Biochemist: The target is the HTH-type transcriptional repressor NsrR from Planctomycetota, possibly a single domain of it.

Target sequence: MLSQTVEYALRAVVYLAQHAPEPQKTSEIAAVTKVPPAYLSKVLQGLRTEDIVHLQRGVGGGVSLAKLPAELTILDVVNAVDPIQRITTCPLDLAAHGVRLCALHRRMDDAIKEMENAFRSTTLAELLQDPNPSVPLCGAED

Starting minibinder: QKSKEEYLEEMKKDLKKAARSLKEVYEEFVKLAKKSKKNSEEAEKEIKKMEKYMQKYIDYMKHIFLILIKIFFNN

A model of the two together, with the target as the first chain:
């Protein structure tokens, strides 16, 4: 499932950020985050490909963040394992439509970019700081 | 200095604003399609296709936000 990959990636990255810059063994990451080991392998490979983590071999090796938690955003992690698909062509295939339809597609693309920006505006470091942990949080329904 | 709750609340607000923007674009598309007087069957098909794309993005972003709530608050 799409969101499962993102969830597992976020769990792994949060753990690594909490222990940055120390490399962590994959077995320890899996045990603490409760990500199935085979799935964690897949997730870490996606993160490595996008330069979010380093995989280091040998004694004292393991997995570490390739970026500082202060420079790493939620959007970076999401895009590494399940890239948000932008509208680059007209999804309606309306080649006969005029300038007004092109403007509407651009506005739609802009709204999708606003959604991306919501996840770009906050770093892992900011979310890991919690000076006041007892504040209640409502659900995401509008 | 903002707390994680404040950062997540701002994120939620931004996502809601973007979802409203996307819904407004969809509503404008529906108005334009109805005014065109062209093949209404084809227009209806295009309206449904646009609606599915819009809802896909909104649902995906909502789900990512809910994952963040789970990770940072629901241990």
């Amino acid at each position: 499932m799409l969101s499962q990959t993102v969830e597992y990636a976020l769990r792994a990255v949060v753990y690594l950020a909490q222990h940055a810059p120390e490399p962590q063994k994959t077995s320890e990451i899996a045990a603490v985050t409760k990500v199935p080991p085979a799935y964690l392998s897949k997730v870490l490979q996606g993160l490595r490909t996008e330069d979010i983590v380093h995989l280091q071999r040998g004694v004292g090796g393991g997995v570490s963040l390739a970026k500082l938690p202060a420079e790493l955003t939620i959007l970076d992690v999401v895009n590494a394992v399940d890239p948000i698909q932008r509208i680059t062509t007209c999804p309606l295939d309306l080649a006969a439509h005029g300038v007004r339809l092109c403007a509407l597609h651009r506005r739609m693309d802009d709204a999708i970019k606003e959604m991306e920006n919501a996840f770009r505006s906050t770093t892992l470091a900011e979310l890991l700081q919690d000076p006041n942990p007892s504040v209640p949080l409502c659900g995401a329904e509008d | 200095q903002k707390s994680k709750e404040e950062y997540l609340e701002e994120m939620k607000k931004d996502l809601k604003k973007a979802a409203r923007s996307l819904k407004e674009v969809y509503e404008e598309f529906v108005k334009l399609a109805k005014k065109s007087k062209k093949n209404s069957e084809e227009a209806e098909k295009e309206i449904k296709k646009m609606e599915k794309y819009m809802q896909k993005y909104i649902d995906y972003m909502k789900h990512i936000f809910l994952i963040l709530i789970k990770i940072f608050f629901n241990n």

Structural biologist: All structures and binding effects here are model predictions, so experiments might show something different.

Biochemist: The first candidate has leucine in place of Met61, a residue in the binder's second helix that rests against the target's Ile84, Met115 and Phe119. Tighter or looser binding?

Structural biologist: Looser, by prediction, so the starting design remains our reference, the best design so far. Leucine reaches only Met115. Its shorter, branched side chain probably suits this hydrophobic patch less well than flexible methionine.

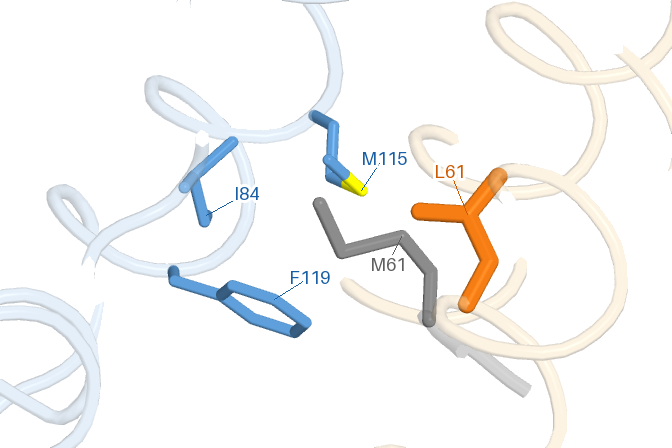
Leucine in place of Met61 near the target's Ile84, Met115 and Phe119, with the old side chain gray, the new one orange and target residues blue. Dashes in these pictures mark polar contacts in a single prediction; some don't hold up in repeat predictions, and the text doesn't count them.

Biochemist: On the same helix, Phe65 only grazes the target's Phe119. How would methionine in its place change engagement?

Structural biologist: Predicted engagement is essentially unchanged, and the reference stands. Methionine finds no lasting partner on the target, and the ring apparently contributes little.

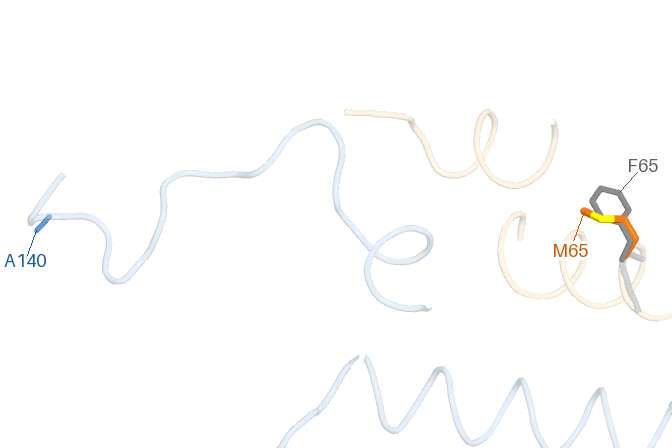
Methionine in place of Phe65, shown with the target's Ala140.

Biochemist: Phe29, in the binder's first helix, lies against the target's Leu92 and Leu104. Would you expect tryptophan in its place to help?

Structural biologist: No, modelled engagement seems unaffected, so Phe29 stays. Tryptophan keeps Leu104 but loses Leu92, and the larger ring seems to offer no advantage.

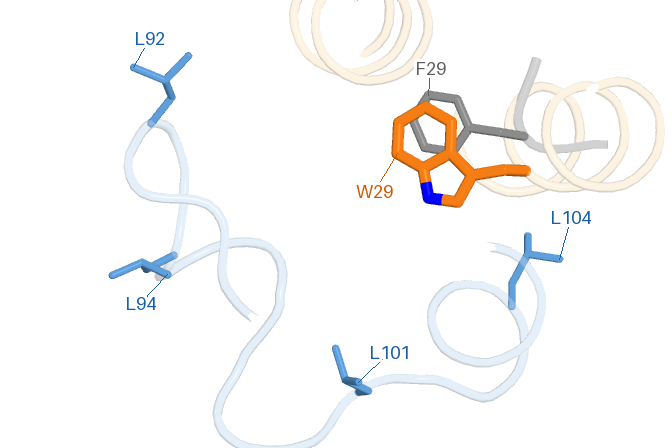
Tryptophan in place of Phe29, with the target's Leu92, Leu94, Leu101 and Leu104.

Biochemist: Now take tyrosine in place of Met61 together with phenylalanine in place of Leu68, whose side chain meets the target's Leu10, Ile74 and Phe119. Does the pair compromise binding relative to the reference?

Structural biologist: No, it roughly matches it in the predictions, and neither mutation is kept. Tyr61 contacts the target's Met115 and Phe119 and hydrogen-bonds to Glu116, while Phe68 meets Ile74 and Leu127. Gains and losses may cancel, but the two effects can't be separated.

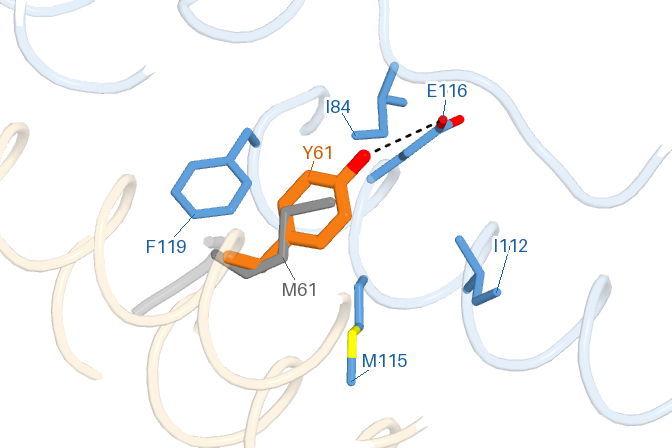
Tyrosine in place of Met61, with the target's Ile84, Ile112, Met115, Glu116 and Phe119.

Biochemist: The binder's Met11, in the first helix, touches the target's Ala118 and Phe119. Is phenylalanine in its place a gain, a loss or neutral?

Structural biologist: Neutral, as computed, so methionine stays. The ring keeps the same partners, which suggests that either hydrophobic side chain can cover this spot.

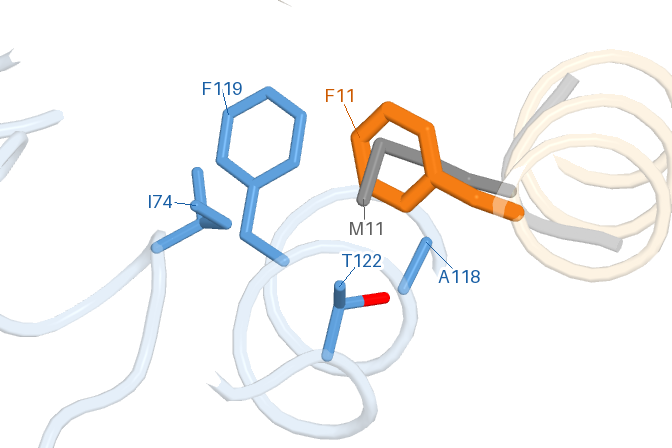
Phenylalanine in place of Met11, with the target's Ile74, Ala118, Phe119 and Thr122.

Biochemist: Next come isoleucine in place of Leu8 and lysine in place of Glu46. Leu8, in the first helix, contacts the target's Leu127, and Glu46, in the second, contacts its Leu92. Tighter or looser?

Structural biologist: Neither, really, in the model, and the reference is unchanged. Ile8 still meets Leu127, while Lys46 stays against Leu92 and adds a hydrogen bond to its backbone. Preserving both contacts may be why the pair is tolerated.

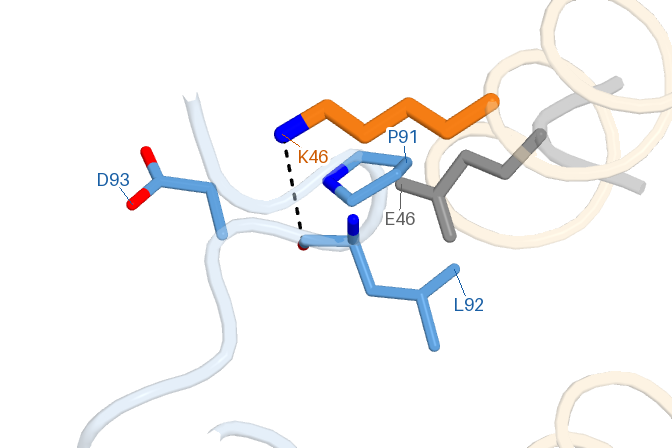
Lysine in place of Glu46 near the target's Pro91, Leu92 and Asp93, with the old binder laid onto the new pose.

Biochemist: Ile64, in the second helix, sits against the target's Val78 and Phe119. What would tyrosine in its place do to engagement?

Structural biologist: It leaves computed engagement about the same, so we keep Ile64. Tyrosine holds those partners, adds the target's Val6 and hydrogen-bonds to Asp82. However, the binder's Tyr60 loses its own bond to Asp82, so this may be merely a trade.

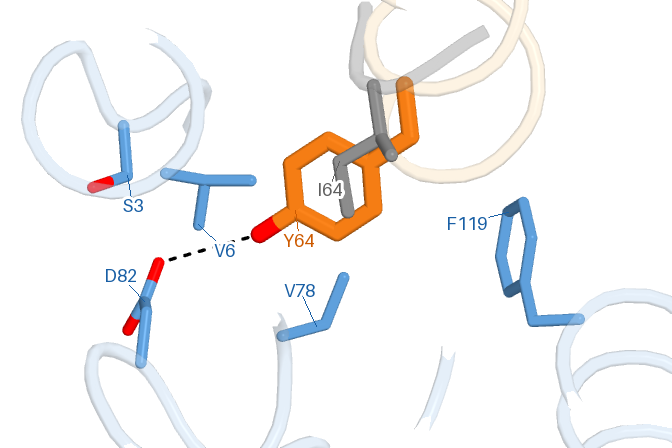
Tyrosine in place of Ile64, with the target's Ser3, Val6, Val78, Asp82 and Phe119.

Biochemist: One turn along, Ile67 touches the target's Ser3 and Glu7. Should valine in its place help?

Structural biologist: Yes, it is predicted to help, and this candidate becomes the reference. Valine keeps only Glu7. The binder's Tyr60 picks up the target's Val78 and Met115, while Met61 loses Ile84 and Phe119, and Leu68 also loses Phe119. A smaller side chain may let the helix settle differently, though the contacts don't clearly explain the gain.

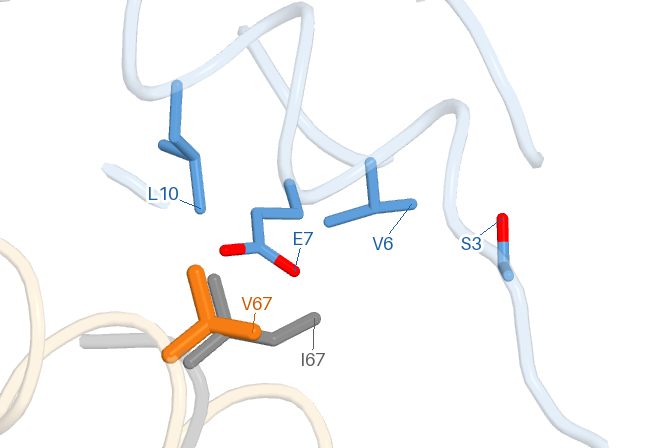
Valine in place of Ile67, with the target's Ser3, Val6, Glu7 and Leu10.

Biochemist: Leu15, in the first helix, nestles against the target's Met115, Ala118 and Phe119. Does glutamate in its place compromise binding against the new reference?

Structural biologist: Yes, predicted binding is far worse, and we keep leucine. Glutamate makes no stable contact with the target. A carboxylate is costly to strip of water, and this nonpolar patch probably offers nothing in return.

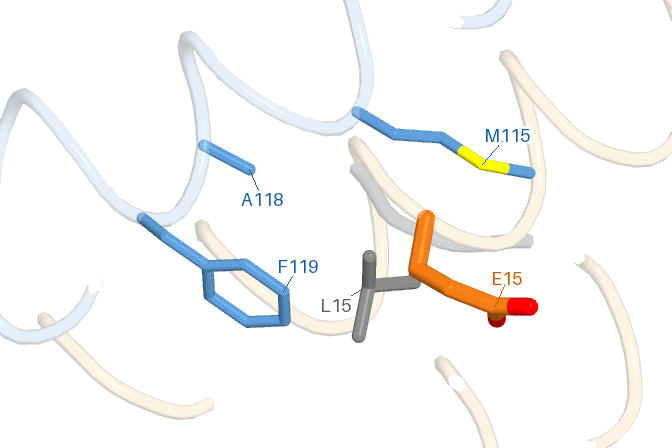
Glutamate in place of Leu15, with the target's Met115, Ala118 and Phe119.

Biochemist: How would you label isoleucine in place of that same Leu15: gain, loss or neutral?

Structural biologist: A predicted loss, though smaller than with glutamate, so Leu15 stays. Of leucine's partners, isoleucine retains only Phe119. Shape seems to matter as well as hydrophobicity, since branching next to the backbone changes where a side chain can reach.

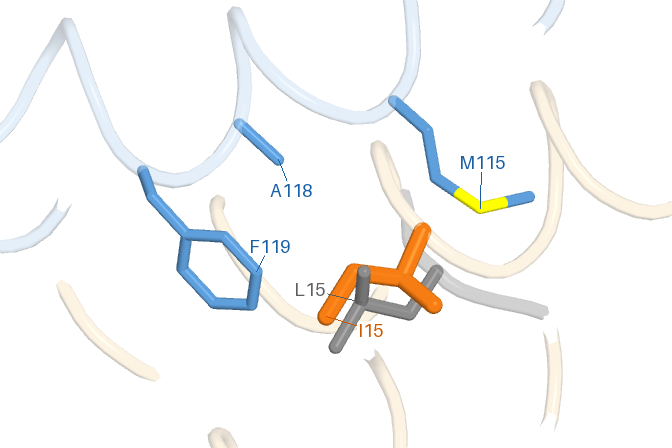
Isoleucine in place of Leu15, with the target's Met115, Ala118 and Phe119.

Biochemist: Near the start of the first helix, Lys4 leans on the target's Leu127. Tighter or looser with tyrosine in its place?

Structural biologist: Looser, the model says, so it isn't adopted. Tyrosine keeps Leu127 and adds Asp130, while the binder's Ser21 loses a hydrogen bond to the target's Glu114. A positive charge may suit this acidic neighborhood better, but the contacts don't settle the cause.

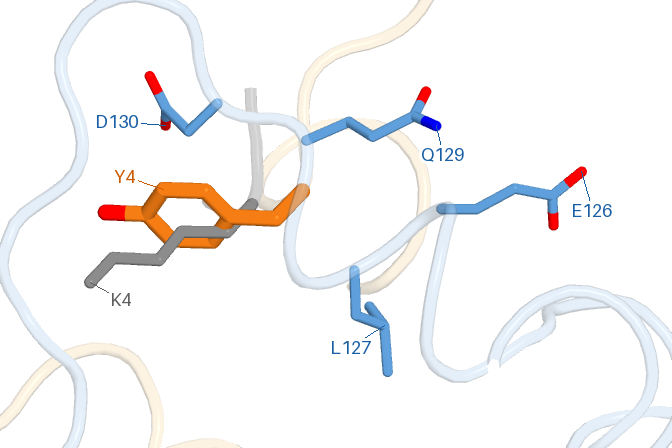
Tyrosine in place of Lys4, with the target's Glu126, Leu127, Gln129 and Asp130.

Biochemist: In the present reference, Met61 touches only the target's Met115. How would tryptophan in its place alter engagement?

Structural biologist: Hardly at all, by prediction, and Met61 stays. Tryptophan spreads across the target's Leu75, Val78, Met115, Glu116 and Phe119, but the binder's Tyr57 loses its hydrogen bond to the target's Gln85 backbone, and Met11 and Leu15 lose some packing. There seems to be room for a ring, at a cost to other contacts.

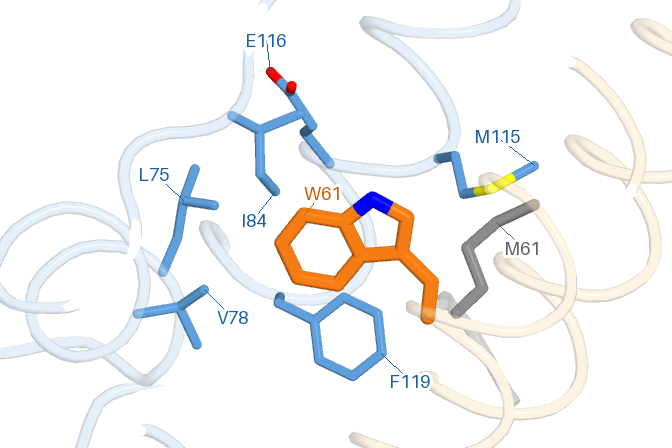
Tryptophan in place of Met61, with the target's Leu75, Val78, Ile84, Met115, Glu116 and Phe119.

Biochemist: Ala18, midway along the first helix, faces the target's Glu114 and Met115. Would you expect methionine in its place to help?

Structural biologist: No, it is expected to hinder engagement, so alanine remains. Methionine meets the target's Ala111 and Met115, but the binder's Leu15 loses Ala118 and Phe119, and Ser21 loses its bond to Glu114. The long side chain may prop the helices apart.

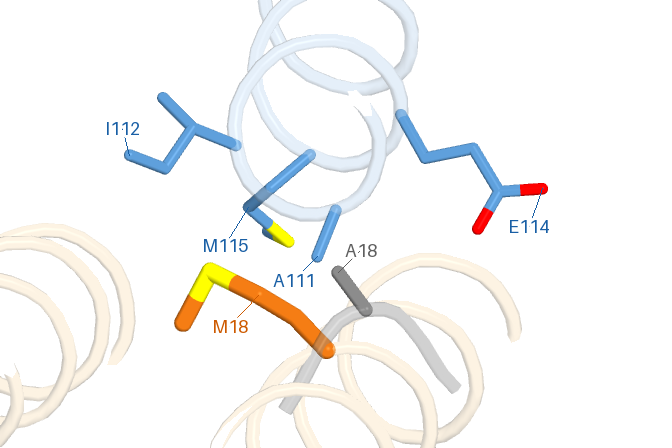
Methionine in place of Ala18, with the target's Ala111, Ile112, Glu114 and Met115.

Biochemist: Consider isoleucine in place of Lys4 along with lysine in place of Leu22, both in the first helix. Lys4 touches the target's Leu127, and Leu22 its Met108 and Ala111. Is binding compromised?

Structural biologist: Yes, severely in the predictions, and both mutations are dropped. The binder can no longer be placed reliably on the target. Burying a charge against Met108 is a plausible cause, but losing Lys4 could contribute too.

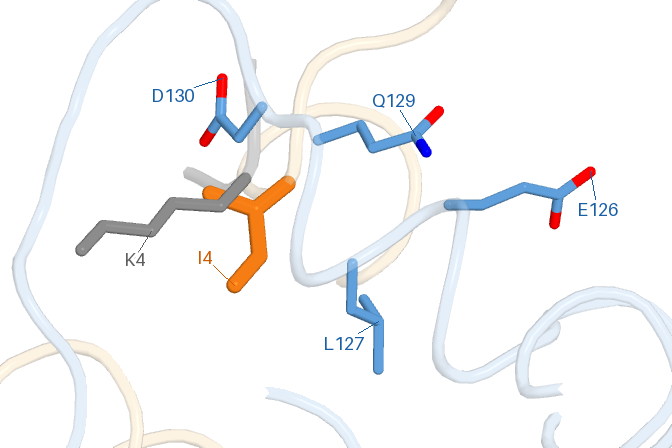
Isoleucine in place of Lys4, with the target's Glu126, Leu127, Gln129 and Asp130.

Biochemist: Lys38, in the loop between the binder's helices, has no persistent target contact. Gain, loss or neutral for leucine in its place?

Structural biologist: A computed gain, and this candidate is the new reference. Leucine just brushes the target's His97, while the binder's Phe29 gains the target's Leu101 and Tyr53 gains Ile87. So light a touch hardly explains the result, and the benefit may be indirect.

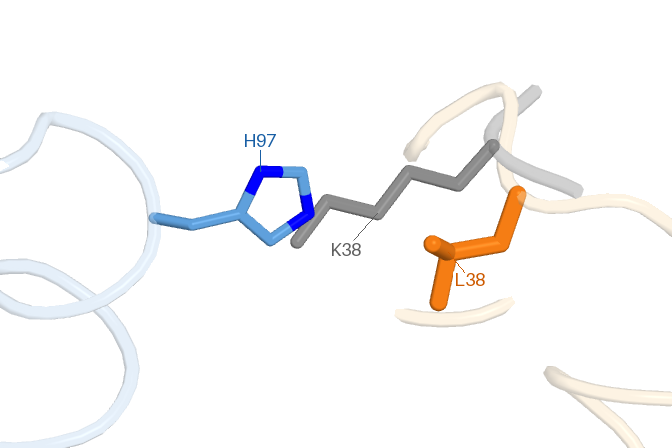
Leucine in place of Lys38, with the target's His97.

Biochemist: Back to Ala18, which still faces the target's Glu114 and Met115. Tighter or looser with valine in its place?

Structural biologist: Neither, as modelled, so we retain alanine. Valine keeps both partners and adds Ala111, which the binder's Ser21 gives up. The site seems to accept a compact side chain more readily than methionine's long one.

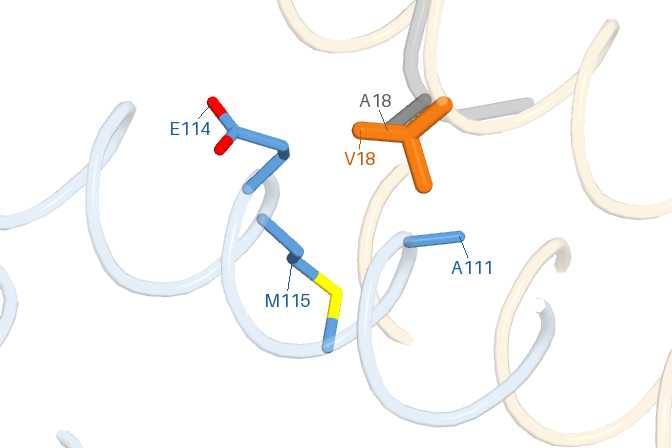
Valine in place of Ala18, with the target's Ala111, Glu114 and Met115.

Biochemist: Now methionine in place of Leu22 and glutamate in place of Leu32, both in the first helix. Leu22 contacts the target's Met108 and Ala111, and Leu32 its Leu104. How does engagement change?

Structural biologist: It strengthens in the predictions, and both mutations enter the reference. Met22 keeps leucine's partners and extends to the target's Ile112. Glu32 lies against Leu104 and Arg100, and the binder's Phe29 and Met50 both gain the target's His105. Methionine may fill the hydrophobic space better, and glutamate may suit the nearby arginine, but neither can be credited alone.

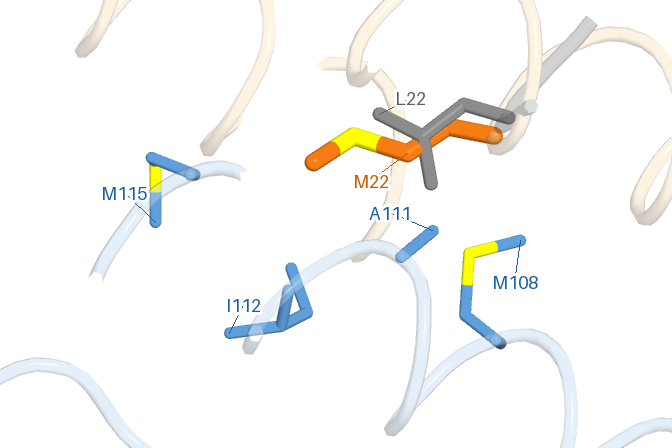
Methionine in place of Leu22, with the target's Met108, Ala111, Ile112 and Met115.

Biochemist: Would proline in place of Ala18, opposite the target's Glu114 and Met115, help the binder engage?

Structural biologist: No, predicted engagement is far weaker, and the reference holds. No trustworthy bound arrangement emerges. Proline lacks the backbone hydrogen needed for helical bonding, so it probably distorts the first helix in the middle of its binding face.

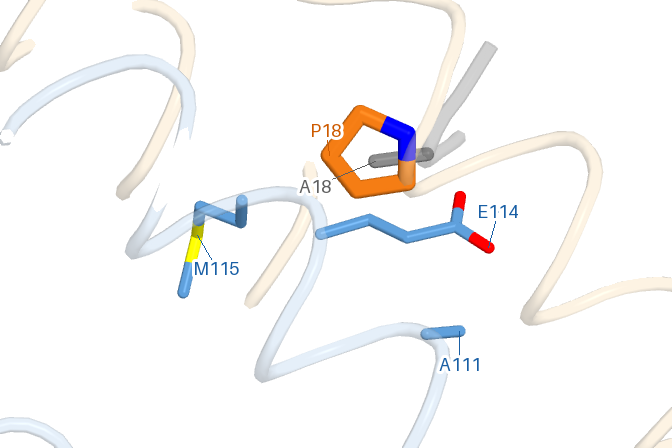
Proline in place of Ala18 near the target's Ala111, Glu114 and Met115, with the variant laid onto the earlier design's pose.

Biochemist: Does arginine in place of Leu8, which rests on the target's Leu127, compromise binding?

Structural biologist: Yes, the modelled loss is large, so Leu8 stays. Arginine forms no lasting target contact, and farther away the binder's Tyr53 loses the target's Met108, Ile112 and Gln85 backbone. Given the earlier candidate with isoleucine, this position probably needs a nonpolar side chain.

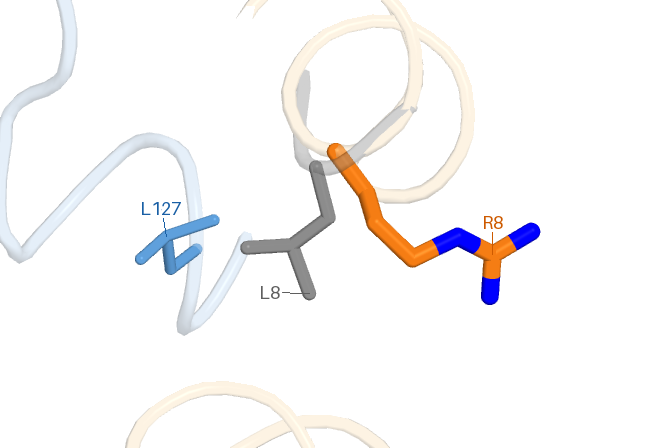
Arginine in place of Leu8, with the target's Leu127.

Biochemist: Which design comes out best overall?

Structural biologist: The one with valine in place of Ile67, leucine in place of Lys38, methionine in place of Leu22 and glutamate in place of Leu32. It is predicted to bind far better than the start, with a confidently modelled interface.

Final sequence: QKSKEEYLEEMKKDLKKAARSMKEVYEEFVKEAKKSKLNSEEAEKEIKKMEKYMQKYIDYMKHIFLVLIKIFFNN

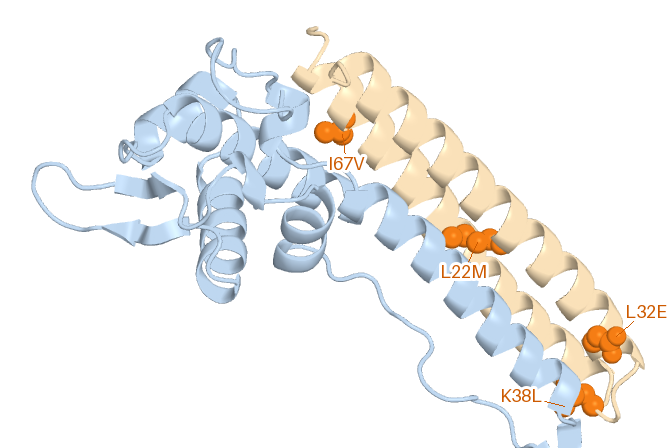
The whole final complex, with the target pale blue, the binder pale orange and the side chains that differ from the start as orange spheres.

Biochemist: What does this target want from a binder?

Structural biologist: The predictions favor two helices presenting a long hydrophobic face. On the binder's first helix, that means nonpolar Leu8 against the target's Leu127, methionine or phenylalanine at 11 and leucine at 15 over Ala118 and Phe119, and compact alanine or valine at 18. Met22 covers the target's Met108 and Ile112, and aromatic Phe29 covers Leu104.

On the binder's second helix, Tyr53, Tyr57 and Tyr60 combine packing with hydrogen bonds to the target's Gln85 backbone and Asp82. The binder's Ile64, Leu68, Ile71 and Phe72 continue the nonpolar face, with valine favored over isoleucine at 67 and leucine over lysine at loop position 38. Charges fit at the margins, where the binder's Glu28 and Lys70 pair with the target's Arg107 and Glu7, and Glu32 lies by Arg100.

The predictions argue against charges at binder positions 8 and 15, and possibly 22, against methionine or proline at 18, and against isoleucine at 15, leucine at 61 and tyrosine at 4. Larger rings at 11, 29, 61 and 64 bring no predicted gain, even when they touch more of the target.